The target is a tail fiber assembly protein from Morganella, a bacterium; the sequence shown may be a single domain of it. Proteins of this name help build the tail fibers of bacteriophages.

Target sequence: MKAYNKKTLSVDFDLQTLDKNIHIEVSDELIDELLIRQQSGESLVSDSNDNLIFVQWTTDKYKTWSAKDNDFVYVENYRELAQADAEIQKQALMSEASDAIAPLQDAVDLDMATPEEESALKEWKKYRVLLNRVDTSPGVGVVWPTRPASSAR

The binder is a minibinder of 68 residues, mostly helical.

Starting design: SRLERRVERLIIRRFKRRIEEEGGRFDEDNPASVEIVRNLRQSFRSYGIDLQLVSAEDIFDAIDEVLQ

Structure prediction before any mutation:
């Protein structure tokens, strides 16, 4: 059996039994429709009466669907999620900065750097110093240092 | 982009750590298990990947398997 899972907002396949507190049975036709509609950003959800509907998913990454409220609501503990997202962003930006610095530093070390490469190296190193000092605890409120202009790549 | 790929890898690693903390198995009666699945779907929608046709159990298994 195939069913929409009201807890996970997804389709469960190969069910032996349905739990009506969790599941709403779905047809193959509805699954085919979901395949099409998800390409335009729509998702399958349930309303407060256990009707399955398609909604345009929210652009707010800290909101999810609530069948009880028949609307998007903030996820529980979104502060912690936003802090985790900021930590991921910091790690990604640090890695990007290090990758930009490495060839510029090589050029300087080999006395092959152009004036543009020397300037870019200083800008990326200053950026990386500031970035390393960023406190991610504010989550959404983190103020990021400005990324340097595109490197000499 | 390279930045997007770096973020993507870190997102997957964080979810794998969260899954391991919850015992490696989806449990629909554990709010943390449910939250992992819902957050993972939200994180991947920006990349055009909608995971509604993948069960929560299969998500847990796939994340654990991919990073081994």
């Amino acid at each position: 059996m195939k069913a929409y899972n009201k807890k996970t907002l997804s389709v469960d396949f190969d069910l032996q039994t349905l739990d009506k507190n969790i599941h709403i049975e779905v047809s193959d036709e509805l699954i085919d429709e979901l395949l099409i509609r998800q390409q335009s950003g729509e998702s399958l959800v349930s309303d407060s009466n256990d009707n399955l509907i398609f909604v345009q998913w929210t652009t707010d990454k800290y909101k999810t669907w609530s069948a009880k409220d028949n609307d998007f609501v903030y996820v529980e503990n979104y502060r912690e999620l936003a802090q985790a997202d900021a930590e991921i962003q910091k790690q990604a930006l640090m890695s990007e900065a290090s990758d930009a610095i490495a060839p510029l530093q090589d050029a300087v070390d080999l006395d092959m750097a152009t004036p543009e490469e020397e300037s870019a190296l200083k800008e990326w190193k200053k950026y990386r110093v500031l970035l390393n000092r960023v406190d991610t605890s504010p989550g959404v409120g983190v103020v990021w240092p400005t990324r340097p202009a595109s490197s000499a790549r | 982009s390279r930045l997007e790929r770096r973020v993507e890898r870190l997102i997957i690693r964080r979810f794998k750590r969260r899954i391991e903390e919850e015992g490696g198995r989806f449990d629909e009666d554990n709010p943390a298990s449910v939250e992992i699945v819902r957050n993972l779907r939200q994180s991947f929608r920006s990349y055009g990947i909608d995971l509604q046709l993948v069960s929560a159990e299969d998500i847990f298994d796939a994340i654990d398997e991919v990073l081994q």

No binding was ever measured here: the structures are computed, and so is every effect described below.

In its modelled pose, the starting design touched the target in three areas. Helix 1 of the binder lay against a target helix, with L3, L10 and I11 packing on A92, L93, Q91 and I88. Beside them, the binder's R6 formed a salt bridge with the target's D99, and R14 bonded to the backbone of A84. Helix 2 ran past the target's strands, where the side chains of R38 and R41 hydrogen-bonded to the backbone of K7, T8 and W65. The loop after helix 2 placed Q52 along the target's strand residues L9, V11 and L44, while L53 packed on V11, L34 and L35. This design was the first "current lead", the version each new edit had to beat.

## Round 1: R14F, R38Y, Q52W

After R14F, R38Y and Q52W together, the predicted affinity for the target was far lower, and the starting design remained the current lead. R14 on helix 1 had bonded to the backbone of the target's A84 and packed on I88. R38 on helix 2 had bonded to T64 and to the backbone of K7 and W65. Q52, in the loop, had bonded to the backbone of L9 and L44. With all three replaced by aromatic residues, the model could not settle on how the binder sits. A plausible reason is that large rings cannot replace so many polar bonds at once, though the round cannot say which edit did the harm.

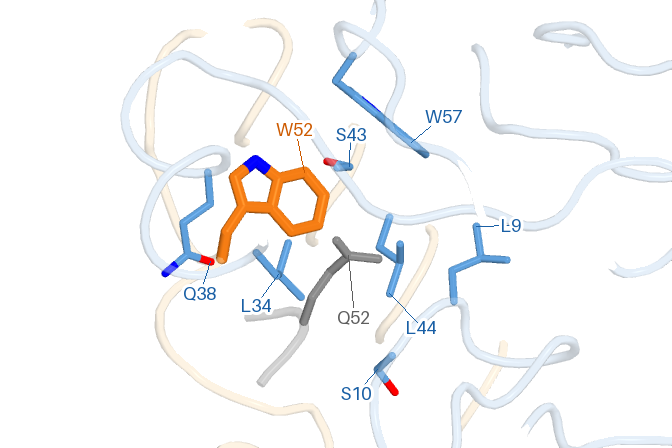
Close-up of Q52W, laid onto the earlier design's pose, with the old side chain gray, the new one orange, and the target's L9, S10, L34, Q38, S43, L44 and W57 blue. In every panel, a dashed line is a polar contact in that particular model; the text goes by what most predictions agree on, which may be fewer bonds.

## Round 2: R41Y, L53F

If R41Y and L53F were tested together, the prediction is that they would come out far behind the current lead, which stayed in place. R41 on helix 2 had hydrogen-bonded to the backbone of the target's T8 and packed on S10. L53, in the loop, had packed on V11, L34 and L35, a greasy patch. Neither new residue could be placed reliably. Phenylalanine is as nonpolar as leucine but bulkier, so crowding is one possible cause; losing the arginine's bond is another, and the pair cannot be separated.

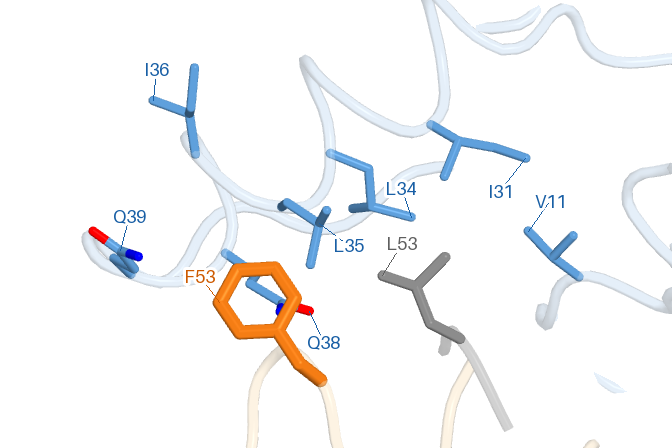
Close-up of L53F, laid onto the earlier design's pose, with the target's V11, I31, L34, L35, I36, Q38 and Q39.

## Round 3: S43Q

Status of S43Q, a single edit on helix 2: predicted affinity improved over the current lead, so it was carried forward. The binder's S43 had no lasting contact with the target. Q43 gained only light touches on the target's K61 and D85, while R14 on helix 1 lost its packing on A84. A longer polar side chain can plausibly sit well beside charged residues, but contacts this faint do not fully explain the gain.

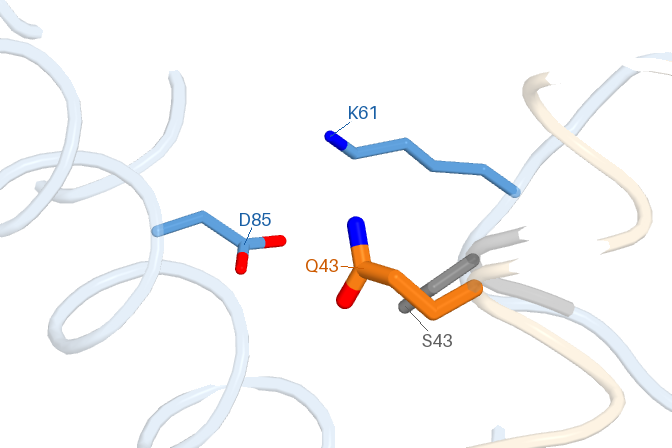
Close-up of S43Q, with the target's K61 and D85.

## Round 4: I11E, F26Q, R38A

By prediction, the variant with I11E, F26Q and R38A looked like neither a better nor a worse binder than the current lead, which was kept. On helix 1, I11 had packed on the target's I88. E11 still did, and it added a salt bridge with K61, but it also brought its negative charge close to D85. In the loop, F26 had packed on T8, and Q26 held nothing. On helix 2, R38 had bonded to the backbone of K7 and packed on L9, and A38 did neither. The new salt bridge may have offset some of these losses, but the three effects cannot be told apart.

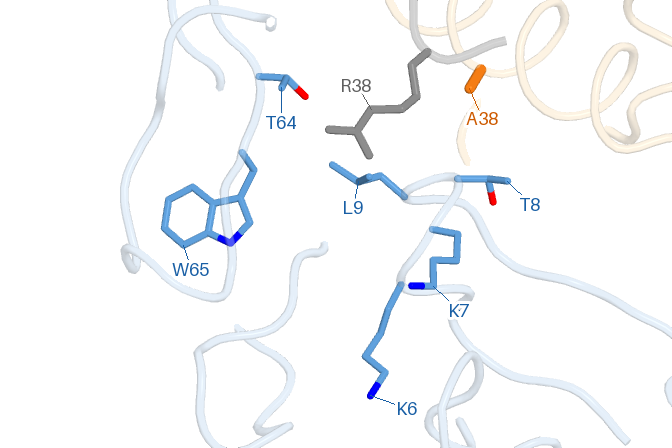
Close-up of R38A, with the target's K6, K7, T8, L9, T64 and W65.

## Round 5: R2E

Put simply, R2E is predicted to make this binder stick to the target less tightly, so the lead did not change. R2 sits at the start of helix 1 and had only grazed the target's R153; E2 made no lasting contact at all. Elsewhere, L10 lost its packing on Q91, and the backbone bond from E28 to K7 disappeared. Since nearby binder residues lie against the target's acidic E96 and D99, a likely reason is that a negative charge suits this end of the helix less well than a positive one.

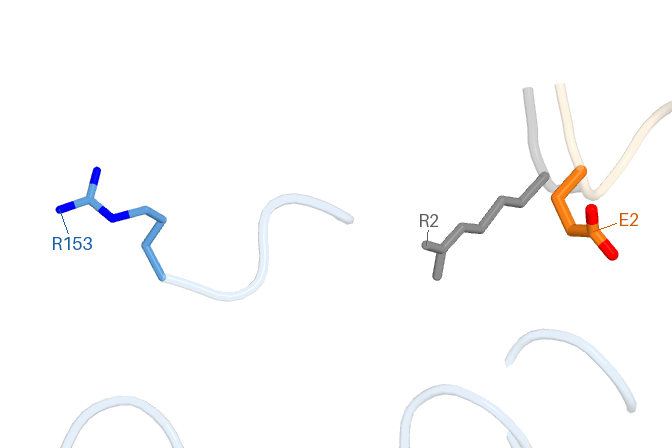
Close-up of R2E, with the target's R153.

## Round 6: L3S, L10V

Having L3S and L10V in the binder is expected to lower affinity for the target, and the pair was dropped. Both residues are on helix 1. L3 had packed on the target's A92, L93 and E96, and S3 held none of them. L10 had packed on I88, Q91 and A92, while the shorter V10 kept only I88. The likely reason is lost nonpolar contact, since serine is small and polar and valine is smaller than leucine. How much each edit cost is unknown.

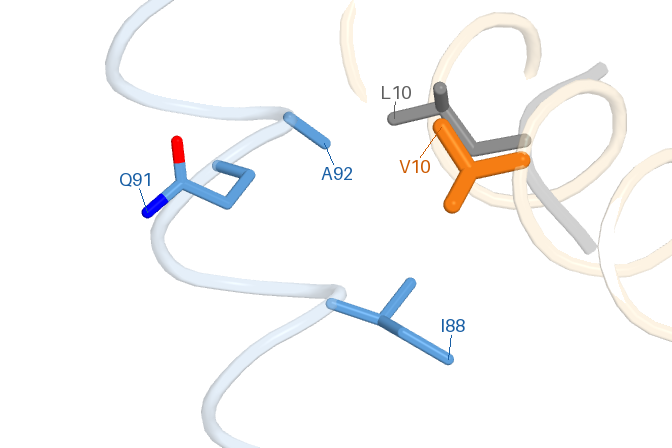
Close-up of L10V, with the target's I88, Q91 and A92.

## Round 7: R38K, S55R

After R38K and S55R, the predicted affinity for the target was far lower, and the current lead stood. R38 on helix 2 had bonded to the backbone of the target's K7 and packed on L9. S55, in the loop, had made only slight contact with V11 and D12. No reliable placement emerged for the new pair. Lysine keeps arginine's positive charge, so loss of charge at position 38 cannot be the reason. With no trustworthy contacts to compare, the cause stays open.

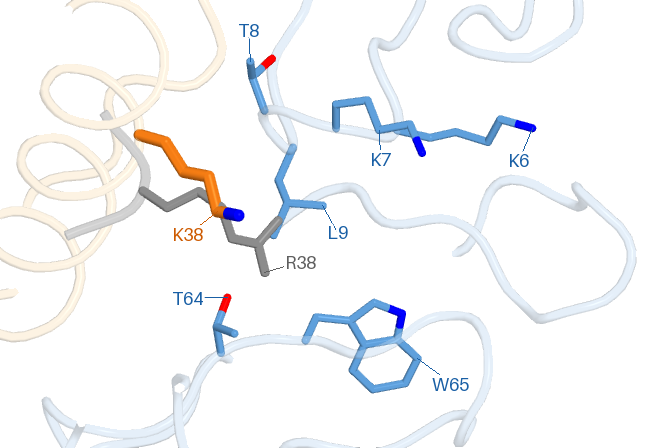
Close-up of R38K, with the target's K6, K7, T8, L9, T64 and W65.

## Round 8: R6E, F26V, E28L

If R6E, F26V and E28L were tested together, they should, by prediction, come out far behind the current lead, and they were not kept. R6 on helix 1 had formed a salt bridge with the target's D99 and a hydrogen bond with S95. In the loop, F26 had packed on T8, and E28 had packed on I22 while its backbone bonded to K7. The variant's pose was too uncertain to read. The clearest suspect is R6E, which would turn an attraction to D99 into a repulsion, but the other two edits may share the blame.

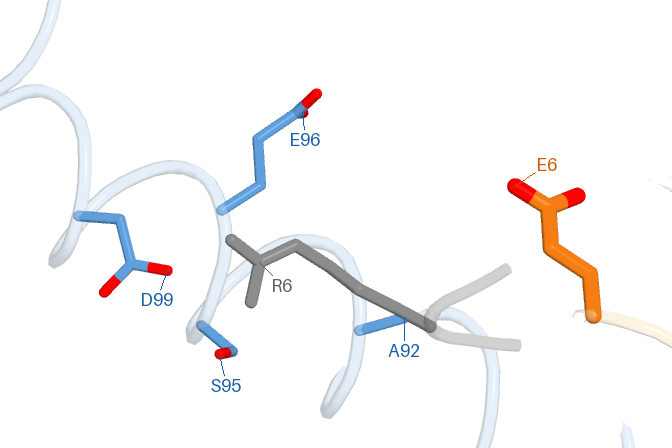
Close-up of R6E, laid onto the earlier design's pose, with the target's A92, S95, E96 and D99.

## Round 9: I11V, Q52I

Status of I11V and Q52I: predicted affinity improved over the current lead, and both edits were carried forward. On helix 1, V11 packed on the target's I88 just as I11 had. In the loop, Q52 had used its side chain to bond to the backbone of L9 and L44. I52 gave up those bonds and packed on S10, L34 and L44 instead, while its backbone kept its hydrogen bond with the target's V11. A nonpolar side chain plausibly suits the two leucines here. L53 also gained packing on F13. The edits came as a pair, so neither can claim the gain alone.

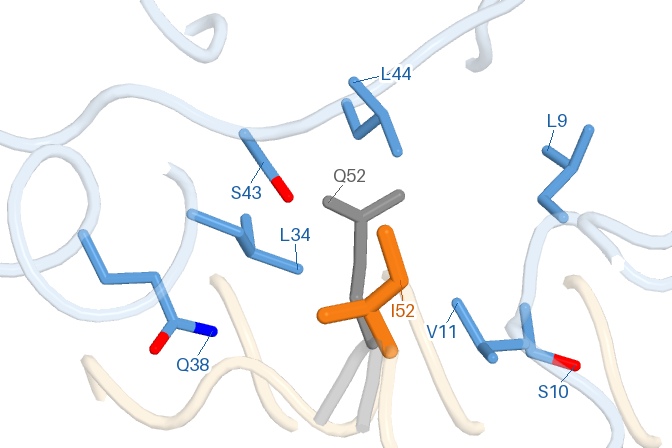
Close-up of Q52I, with the target's L9, S10, V11, L34, Q38, S43 and L44.

## Round 10: E35S, R38A

By prediction, the variant with E35S and R38A looked like a far worse binder than the current lead, which was unchanged. Both sites are on helix 2. E35 had hydrogen-bonded to the target's N77, and S35 reached nothing. R38 had bonded to T64 and to the backbone of K7, and A38 lost it all. In the loop, F26 and E28 also let go of T8, N5 and K7. The probable reason is the loss of polar bonds from two shortened side chains. R38A had been part of a group that held level in round 4, so it cannot be blamed by itself.

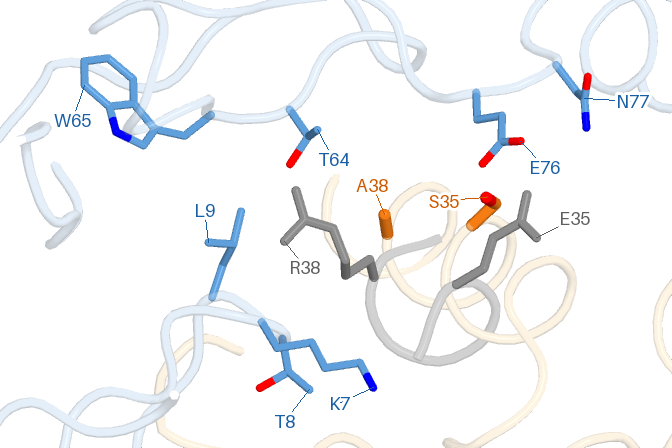
Close-up of R38A and E35S, with the target's K7, T8, L9, T64, W65, E76 and N77.

## Round 11: L3F, S55P

Put simply, L3F and S55P together are predicted to make this binder stick to the target far less tightly, and neither was kept. On helix 1, L3 had packed on the target's A92, L93 and E96, but F3 held none of them in the new pose. R6 nearby lost A92 and S95. In the loop, P55 did pack on F13, where S55 had only skimmed D12. The poor showing fits the loss of contact at the start of helix 1, but whether the phenylalanine or the proline brought that about is not resolved.

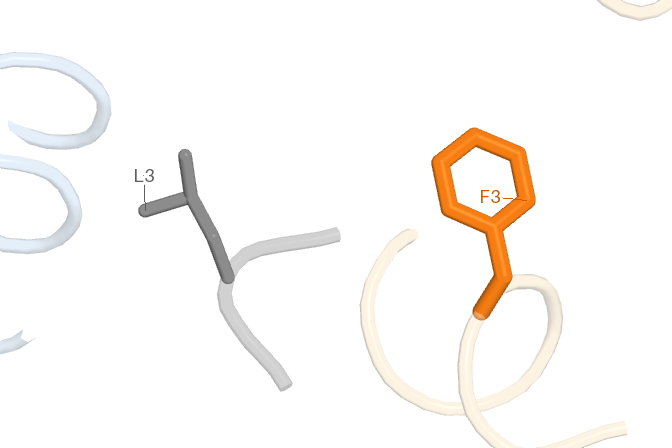
Close-up of L3F, with the old binder laid onto the new pose; no target residue is close enough to be drawn.

## Round 12: R6A, V11R, D29A

Having R6A, V11R and D29A in the binder is expected to lower affinity for the target by a wide margin, so the lead held. R6 on helix 1 had paired with the target's D99 and bonded to S95. V11, on the same helix, had packed on I88, and D29, in the loop, had lightly touched K7. The model found no dependable position for the variant. Alanine cannot form the salt bridge that R6 made, which is a likely part of the trouble; the shares of the other two edits are unknown.

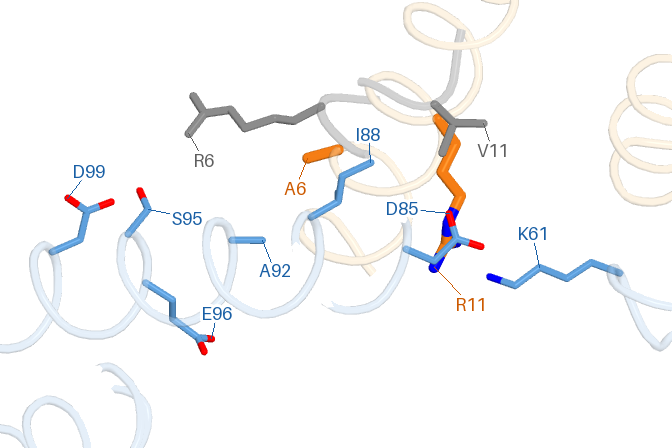
Close-up of V11R and R6A, with the target's K61, D85, I88, A92, S95, E96 and D99.

## Round 13: D29H, R45G, S46P

After D29H, R45G and S46P, the predicted affinity for the target was far lower, and the set was discarded. D29, in the loop, had brushed K7. On helix 2, R45 had packed on the target's W57, and S46 had sat lightly against K61. Again no credible pose came out. Glycine and proline both tend to weaken helices, so damage to helix 2 is a reasonable guess, with D29H as a further unknown.

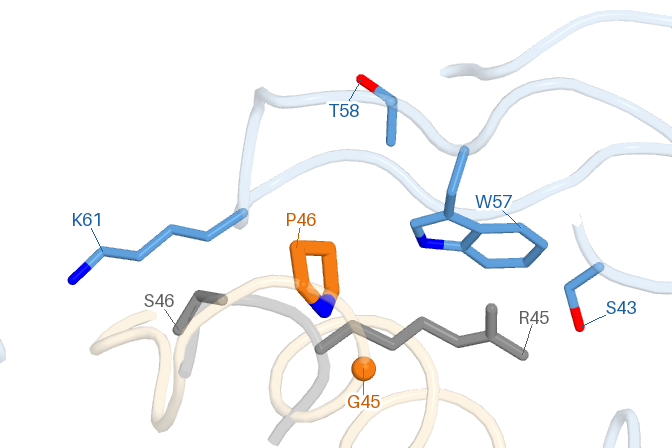
Close-up of R45G and S46P, laid onto the earlier design's pose, with the target's S43, W57, T58 and K61.

## Round 14: R6T

If R6T were tested, the prediction is that it would come out behind the current lead, which therefore stayed. This edit stood alone on helix 1. R6 had packed on the target's A92 and S95, hydrogen-bonded to S95 and formed a salt bridge with D99. T6 kept no lasting contact, and V11 also lost its packing on I88. The likely reason is simple: threonine is short and uncharged, so it cannot pair with D99.

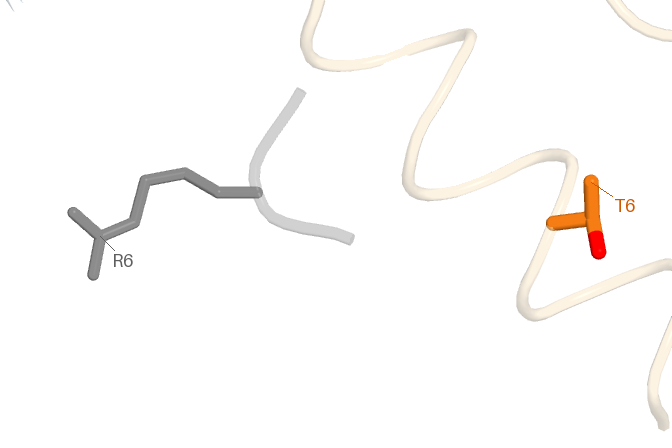
Close-up of R6T, with the old binder laid onto the new pose; no target residue is close enough to be drawn.

## Round 15: D50N

Status of D50N, a single edit in the loop: predicted affinity strongly diminished versus the current lead, which was retained. D50 had hydrogen-bonded to the target's Q38 and S43. N50 only skimmed Q38, E42 and S43. The two side chains are almost the same size, so the lost negative charge is the likeliest cause. R6, E28 and R38 each lost a contact as well, suggesting that the effect spread beyond the loop.

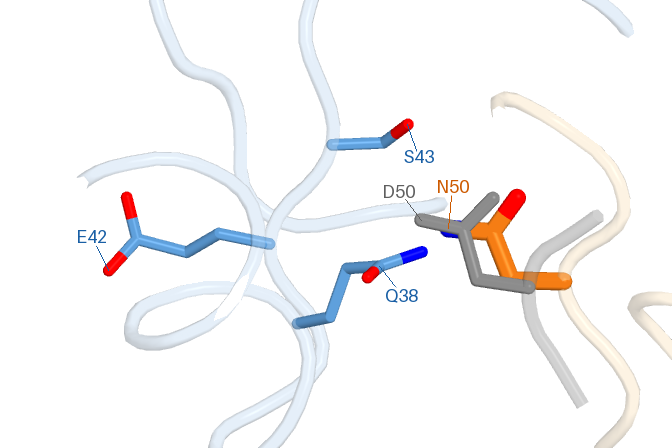
Close-up of D50N, with the target's Q38, E42 and S43.

## Round 16: L3F, D50N

By prediction, the variant with L3F and D50N looked like a far worse binder than the current lead, and the lead stayed put. L3 on helix 1 had packed on the target's A92, L93 and E96, and D50 had bonded to Q38 and S43. The model gave no trustworthy pose for the pair. D50N had done similar harm by itself in round 15, so it probably accounts for much of this result. What L3F contributed remains hidden.

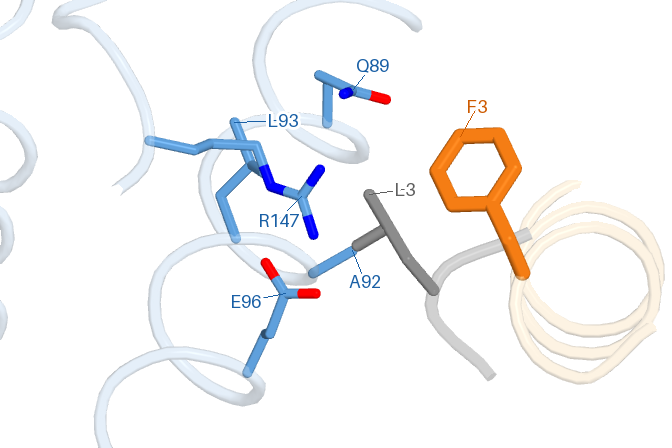
Close-up of L3F, laid onto the earlier design's pose, with the target's Q89, A92, L93, E96 and R147.

## Round 17: L3F, R14Y, Q42N

Put simply, L3F, R14Y and Q42N together are predicted to make this binder stick to the target more tightly, and all three were carried forward. On helix 1, F3 kept the packing of L3 on the target's A92, L93 and E96 and added Q89. Y14 still packed on A84 but gave up I88 and the salt bridge R14 had made with D85. On helix 2, Q42 had bonded to W57 and to the backbone of D60; N42 bonded to the backbone of K63 instead and still packed on K61. The larger nonpolar surface of F3 is a plausible source of the gain, but no edit was isolated.

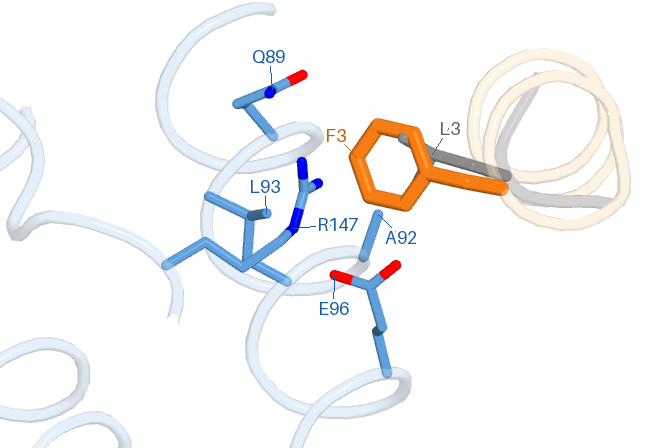
Close-up of L3F, with the target's Q89, A92, L93, E96 and R147.

## Round 18: L10H, N39H

Having L10H and N39H in the binder is expected to lower affinity for the target greatly, and the pair was rejected. On helix 1, L10 had packed on the target's I88, Q91 and A92, and H10 kept only I88. On helix 2, N39 had bonded to N77 and packed on L81, while H39 made just faint contact with L81 and K61. F3 also came away from Q89, A92 and L93. Histidine is more polar than leucine, which may suit this packing site poorly, though N39H could matter as much.

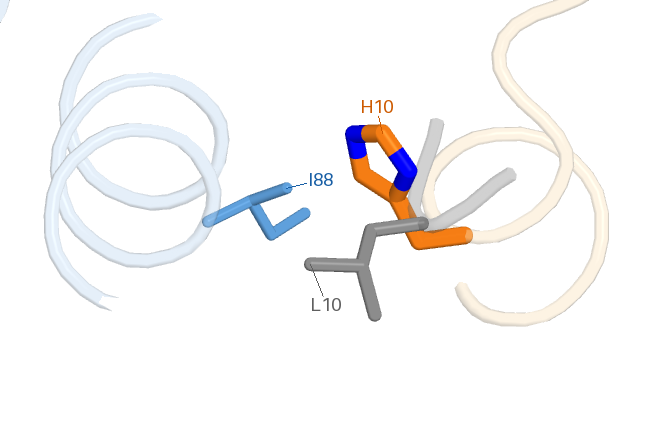
Close-up of L10H, with the old binder laid onto the new pose and the target's I88.

## Round 19: N39Y

After N39Y, a single edit on helix 2, the predicted affinity for the target was far lower, and the current lead was kept. N39 had hydrogen-bonded to the target's N77 and packed on L81. Y39 kept L81 and added Y62, but lost the bond to N77. Helix 1 gained some contacts, including a salt bridge from R18 to E80, yet F3 lost L93 and E96, and R6 lost A92. The likely reason is that tyrosine is too bulky here to fit without disturbing contacts elsewhere.

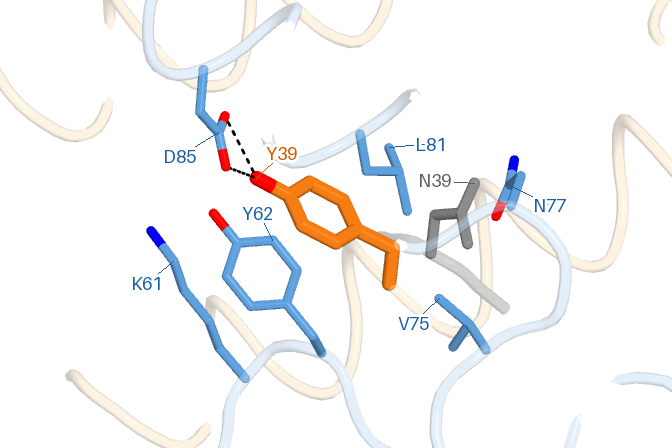
Close-up of N39Y, with the target's K61, Y62, V75, N77, L81 and D85.

The overall best is the lead from round 17, which carries S43Q, I11V, Q52I, L3F, R14Y and Q42N. It is predicted to bind far better than the starting design, in a pose the model holds with confidence.

Final design: SRFERRVERLVIRYFKRRIEEEGGRFDEDNPASVEIVRNLRNQFRSYGIDLILVSAEDIFDAIDEVLQ

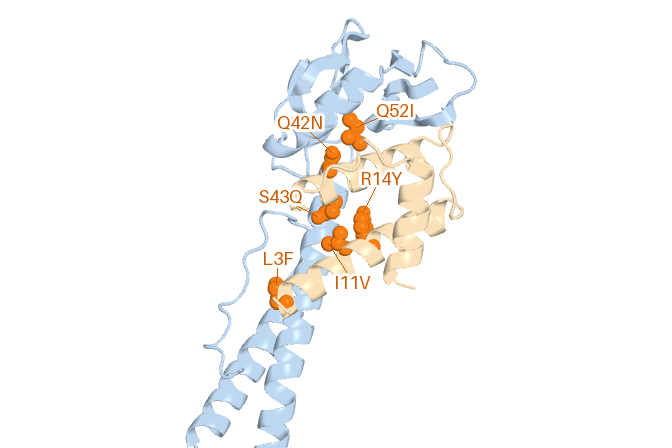
The whole final complex, with the target pale blue, the binder pale orange, and the side chains that differ from the start shown as orange spheres.

## What this target wants from a binder

The predictions favor a helix 1 that is nonpolar along one side and positively charged near its start. Positions 3, 10 and 11 face the target's I88, A92 and L93. Leucine served well at position 10, and both tested replacements came in losing pairs. Phenylalanine at position 3 belongs to the best design, but it also appeared in two losing pairs, so its value may depend on what accompanies it. Position 11 accepted valine, and even glutamate in a group that held level.

Arginine is the safest choice at position 6, where it meets the target's D99: threonine alone was predicted to weaken binding, and alanine and glutamate each appeared in groups that fared far worse. Position 2 also favors arginine over glutamate.

On helix 2, position 39 wants a compact polar residue such as asparagine, which bonds to N77 and packs on L81; tyrosine alone was strongly disfavored. Arginine at position 38 reaches the backbone of K6 and K7 in the final pose, but the evidence for it is mixed, because alanine there was once part of a level result. Glutamine at position 43 helped by itself, for reasons the contacts leave largely unexplained.

In the loop, position 50 calls for aspartate, as the loss of its charge alone was costly. Position 52 appears to suit isoleucine, which packs on L34 and L44 while its backbone bonds to V11, although that edit arrived with another. Leucine at position 53 packs on V11, F13 and L34, and its one replacement, phenylalanine, was tried only in a losing pair.

Overall, the predictions advise against negative charge near D99, against bulk at position 39, and against giving up the polar bonds to Q38, S43 and N77. Glycine or proline within helix 2 also looks risky, though they were tried only together and alongside a third edit.